Interviewer: The starting design is an antibody Fv against the biopolymer transporter ExbD, from the Bacteroidota/Chlorobiota group.

Target: MESTSEMQRGVENPDIIDLITPDPTSGEVVLLIIEERPWGSDKNQLVQFDEKLNRYLAYILDGFLGRQYPQYENTPVRIQIDCVDEPTDERSLRFLEGVGMVCEQNGIGFRVRTV

Starting design: VH: QVQLVQSGAEVKKPGSSVKVSCKASGYPFPPFIIHWVRQAPGQGLEWIGYIALLNDVTEYNQKFKDKATITADESTNTAYMELSSLRSEDTAVYYCARFLANASYWGQGTLVTVSS VL: DIQMTQSPSTLSASVGDRVTITCSASSSVYLLHWYQQKPGKAPKLLIYTASKLQSGVPARFSGSGSGTEFTLTISSLQPDDFATYYCHQYRISYWTFGQGTKVEVK

How does it sit?

Designer: Mostly against helices. Heavy Phe29 and Phe32 meet the target's Arg94 to Met101 stretch, while light Tyr30 and Leu31 cover its Asn54 to Tyr59 stretch. Numbering is sequential along each chain. All structures and binding effects here are computed from modelled interfaces, not measured.

Interviewer: What happens with heavy Leu100Phe + light Leu31Ile?

Designer: Heavy Leu100 grazes target Asp50 and Val102, and light Leu31 rests on target Asn54. The pair is predicted to bind better and becomes the working design. The phenylalanine packs against target Asp50, Leu53, Asn54, Leu57 and Val102, and the isoleucine adds target Ala58. The ring probably fills space between helices, though either mutation could be responsible.

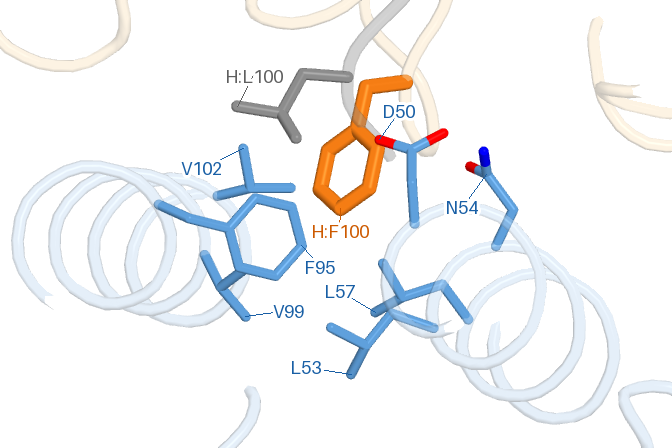
Heavy Leu100Phe, old side chain gray and new orange, with target Asp50, Leu53, Leu57 and Val102 in blue. The close-ups each come from a single predicted structure, whose polar contacts are dashed; the text follows the consensus of the predictions, so the two can differ.

Interviewer: And heavy Pro30Arg?

Designer: The proline just brushes target Arg94. This variant is predicted to bind far worse, and no reliable pose emerges. Lost loop rigidity or repulsion from that target arginine could explain it.

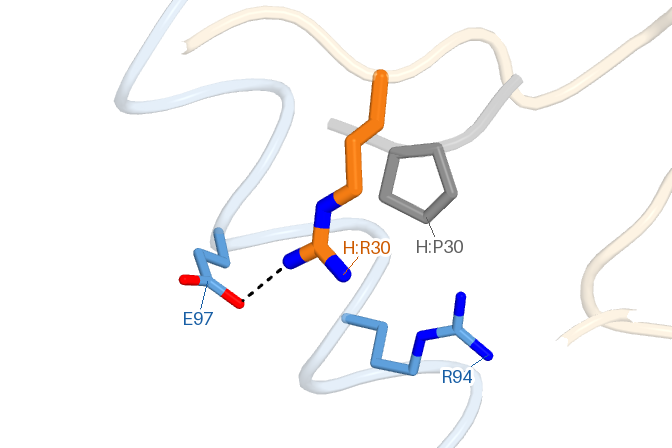
Heavy Pro30Arg with target Arg94 and Glu97.

Interviewer: What about heavy Phe29Tyr + heavy Tyr50Ile?

Designer: The original rings lie on target Gly98 and Val47, respectively. Predicted binding is far worse. With no dependable pose, the contacts cannot assign blame.

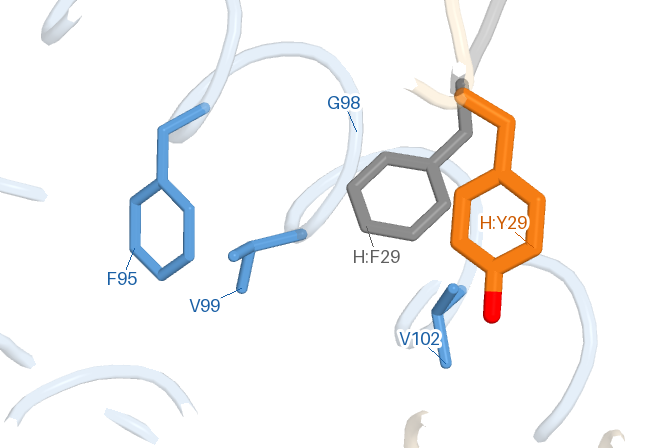
Heavy Phe29Tyr with target Phe95, Gly98 and Val102.

Interviewer: How does heavy Phe29His fare?

Designer: It replaces the same ring over target Gly98, and is predicted to bind much worse. Histidine keeps that contact, but heavy Phe100 loses target Leu57. A polar ring probably suits this nonpolar patch poorly.

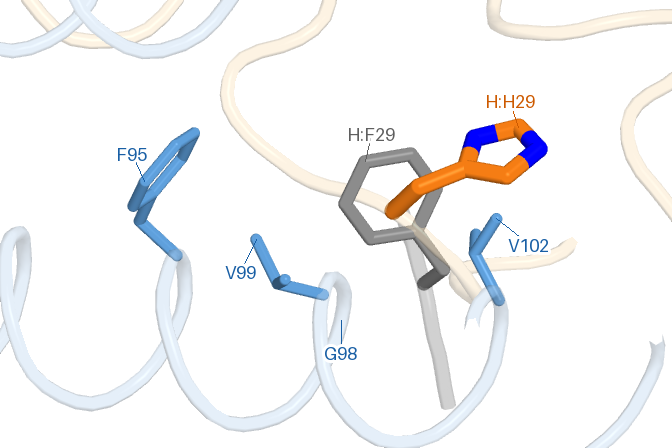
Heavy Phe29His with target Phe95, Gly98 and Val99.

Interviewer: And the round with heavy Pro28Asn + light Arg91Tyr?

Designer: The proline sits against target Met101, and the arginine forms salt bridges with target Asp15 and Glu51. The result is predicted to bind worse. Both replacements only skim those partners, so lost packing, lost charge pairing or both may matter.

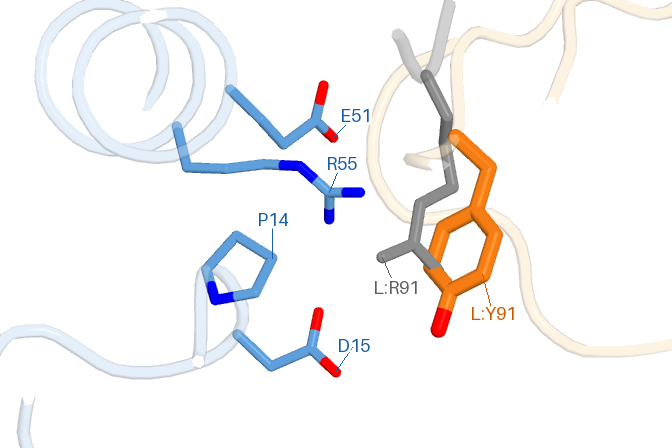
Light Arg91Tyr with target Asp15, Glu51 and Arg55.

Interviewer: What does heavy Leu54Val do?

Designer: The leucine packs against target Arg91 and hydrogen-bonds to it through its backbone. With valine the design is predicted to bind better, so it carries forward. The packing remains without the hydrogen bond, and heavy Pro31 gains target Leu46, Val47 and Asp50, although some contacts elsewhere disappear. The shorter side chain may let the neighboring loop settle closer.

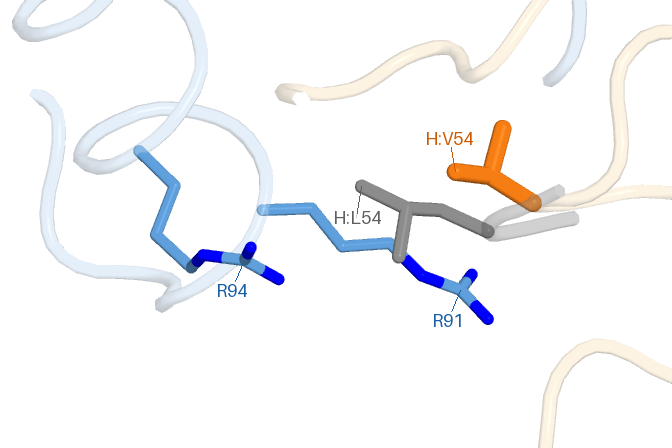
Heavy Leu54Val with target Arg91 and Arg94.

Interviewer: What about heavy Phe29Ser?

Designer: The phenylalanine now touches target Phe95 and Gly98. The serine version is predicted to bind far worse. It hardly reaches target Arg94 and Gly98, and seems too small to cover the patch.

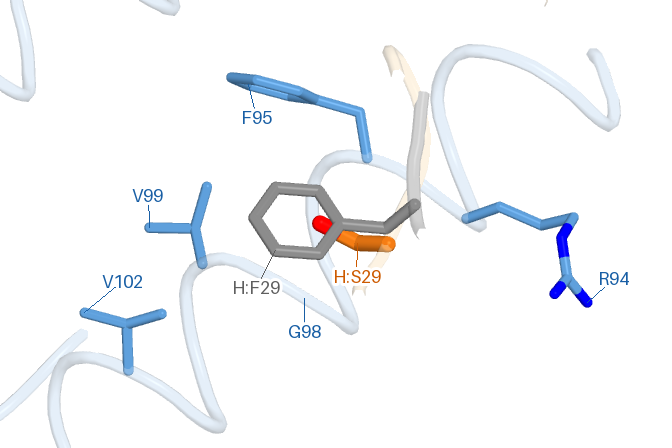
Heavy Phe29Ser with target Arg94, Phe95 and Gly98.

Interviewer: And light Ile31Phe?

Designer: The isoleucine lies against target Asn54 and Ala58. Binding is predicted to be much worse. The ring meets target Arg55 and Ala58, the pose shifts, and heavy Pro31 loses its recently gained contacts. The extra bulk probably displaces the antibody.

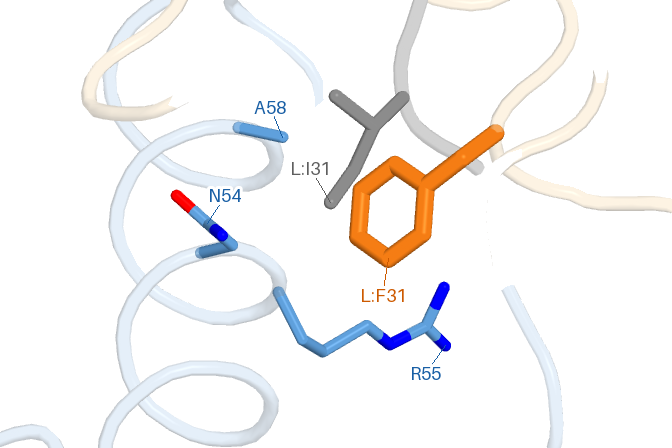
Light Ile31Phe with target Asn54, Arg55 and Ala58.

Interviewer: What comes of light Ser51Ala + light Tyr90Arg?

Designer: The serine hydrogen-bonds to the backbone of target Leu61, and the tyrosine rests on target Asn54. This pair is predicted to bind far worse. Alanine makes no lasting contact, arginine pairs with target Glu51, and the antibody moves. The new salt bridge apparently cannot offset the losses.

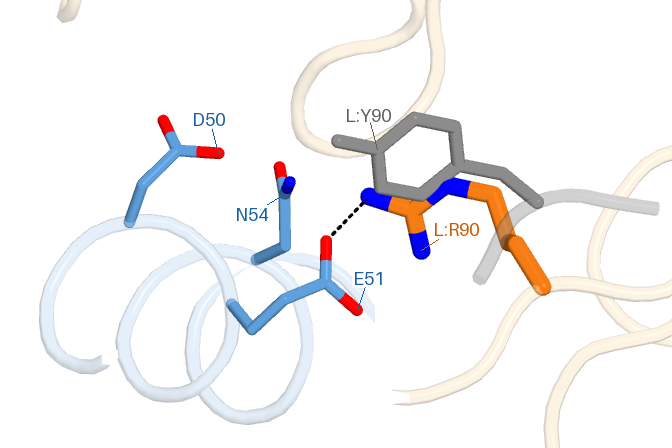
Light Tyr90Arg with target Asp50, Glu51 and Asn54.

Interviewer: And heavy Val57Tyr + light Lys52Glu?

Designer: The valine grazes target Asn44, while the lysine leans on target Leu61. Together the mutations give far worse predicted binding. Tyrosine still only grazes, and glutamate touches target Leu61 and Asp62. The two acids may repel, but neither mutation is isolated.

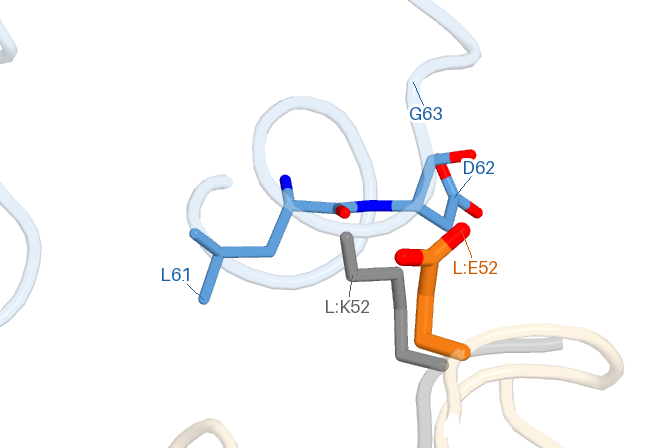
Light Lys52Glu with target Leu61 and Asp62, the old binder overlaid on the new pose.

Interviewer: How about heavy Asn102Ser?

Designer: The asparagine hydrogen-bonds to target Gln105 and Asn106. The variant is predicted to bind better and becomes the working design. Serine keeps both partners, and light Tyr30 picks up target Asp15. Perhaps the smaller side chain makes those bonds with less strain.

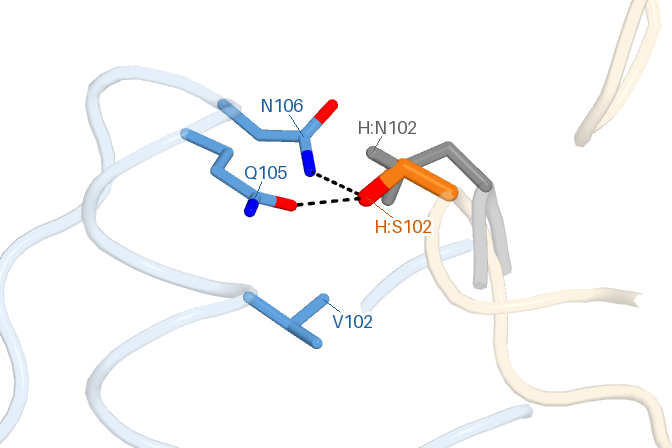
Heavy Asn102Ser with target Gln105 and Asn106.

Interviewer: What of heavy Phe29Tyr + light Tyr30Ser?

Designer: Heavy Phe29 covers target Phe95, Gly98 and Val102, and light Tyr30 touches target Asp15 and Arg55. The combination is predicted to bind much worse. The new tyrosine lies on target Arg94 instead, and the serine scarcely reaches target Arg55. Either loss of packing could be responsible.

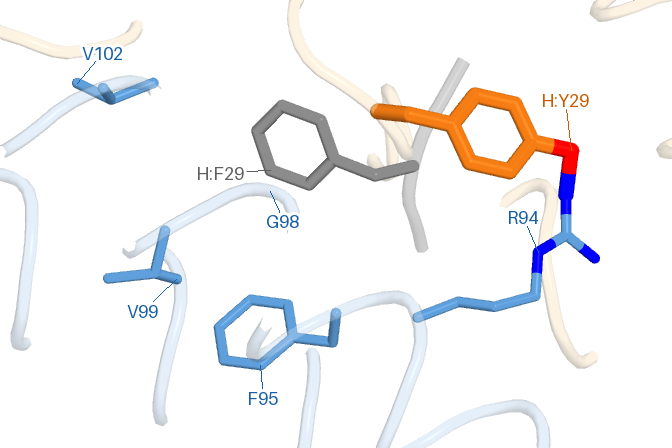
Heavy Phe29Tyr with target Arg94, Phe95 and Gly98.

Interviewer: And heavy Phe99Tyr?

Designer: This phenylalanine only brushes target Asn54. With tyrosine, the design is predicted to bind worse. The contact stays marginal, while heavy Phe29 loses target Val102. The local contacts offer no explanation.

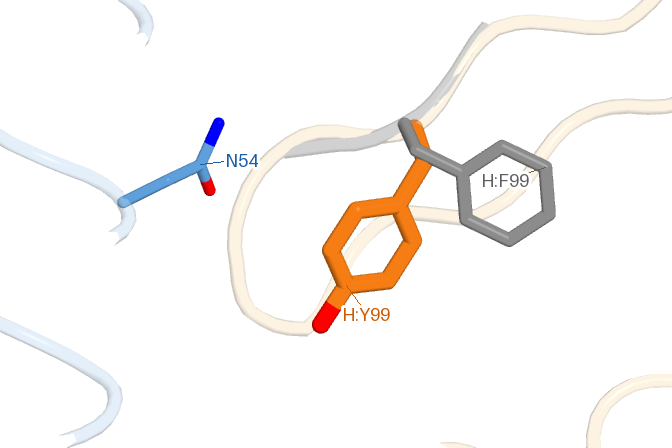
Heavy Phe99Tyr with target Asn54.

Interviewer: What does heavy Phe29Gln do?

Designer: It replaces the ring on target Phe95, Gly98 and Val102, and predicted binding is far worse. Glutamine keeps only the glycine contact, and heavy Phe100 trades target Asp50 and Leu53 for Phe95 and Gly98. The two binder rings may normally position each other.

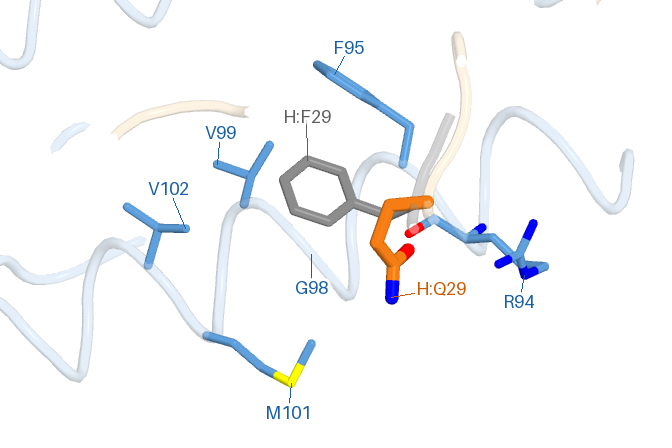
Heavy Phe29Gln with target Phe95, Gly98 and Val102.

Interviewer: How does light Tyr48Met fare?

Designer: This framework tyrosine both packs against and hydrogen-bonds to target Asn106. The mutant is predicted to bind far worse. Methionine holds no stable contact, and heavy Ser102 loses its bonds to target Gln105 and Asn106, suggesting that the tyrosine supports a shared polar network.

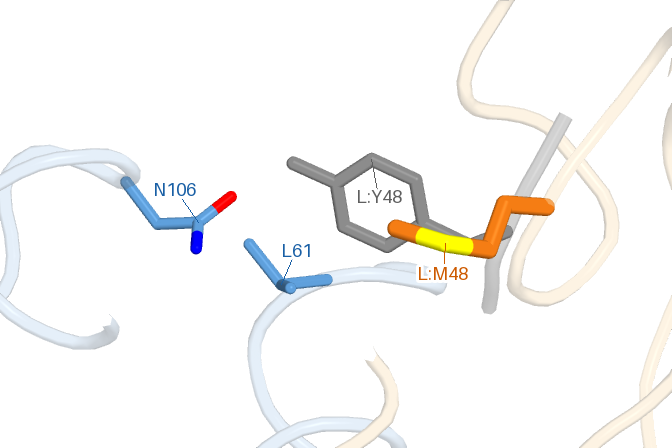
Light Tyr48Met with target Leu61 and Asn106.

Interviewer: And heavy Ile33Lys + light Arg91Phe?

Designer: The isoleucine sits on target Asp50, and the arginine pairs with target Asp15. This design is predicted to bind far worse, without a trustworthy pose. Burying a lysine or removing the salt bridge might be the cause.

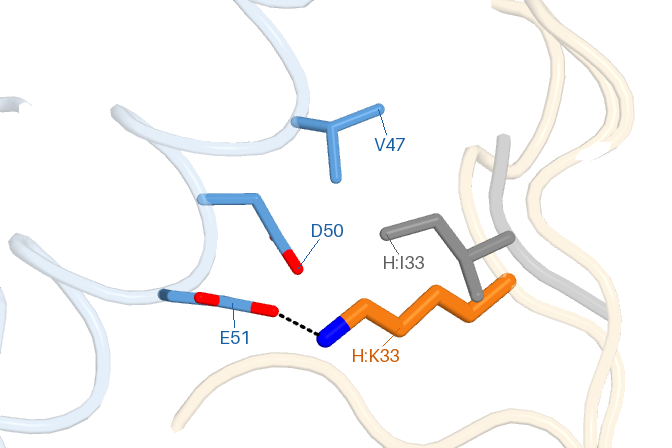
Heavy Ile33Lys with target Val47, Asp50 and Glu51.

Interviewer: Which design comes out best overall?

Designer: The one carrying heavy Leu54Val + heavy Leu100Phe + heavy Asn102Ser + light Leu31Ile. It is predicted to bind far better than the start, with a confidently modelled interface.

Final design: VH: QVQLVQSGAEVKKPGSSVKVSCKASGYPFPPFIIHWVRQAPGQGLEWIGYIALVNDVTEYNQKFKDKATITADESTNTAYMELSSLRSEDTAVYYCARFFASASYWGQGTLVTVSS VL: DIQMTQSPSTLSASVGDRVTITCSASSSVYILHWYQQKPGKAPKLLIYTASKLQSGVPARFSGSGSGTEFTLTISSLQPDDFATYYCHQYRISYWTFGQGTKVEVK

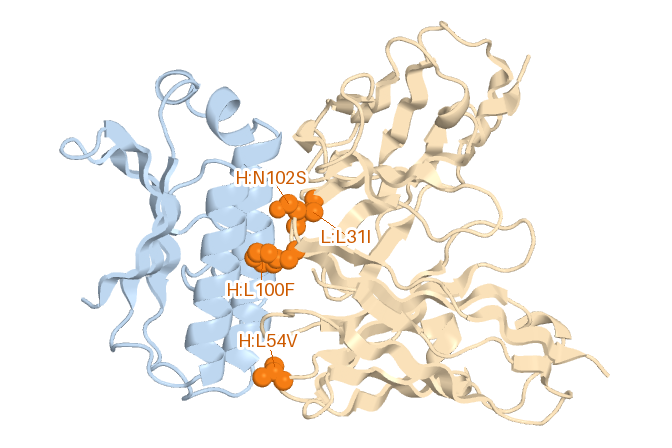
The final complex, with the target pale blue, the binder pale orange and side chains that differ from the start as orange spheres.

Interviewer: So what does this target want from a binder?

Designer: The predictions favor nonpolar rings at the center: heavy Phe29 on target Phe95, Gly98 and Val102, and heavy Phe100 against target Leu53, Leu57 and Val99, though the latter arrives only alongside light Ile31. Around them, they favor compact side chains at heavy Val54, heavy Ser102 and light Ile31, with heavy Pro30 retained. Target Gln105 and Asn106 appear to want hydrogen-bonding partners, supplied by heavy Ser102 and light Tyr48. Paired mutations also suggest, less firmly, keeping light Arg91 opposite target Asp15 and keeping acids away from target Asp62.

The predictions disfavor polar replacements for heavy Phe29, arginine at heavy position 30, tyrosine at heavy position 99 and a bulky ring at light position 31.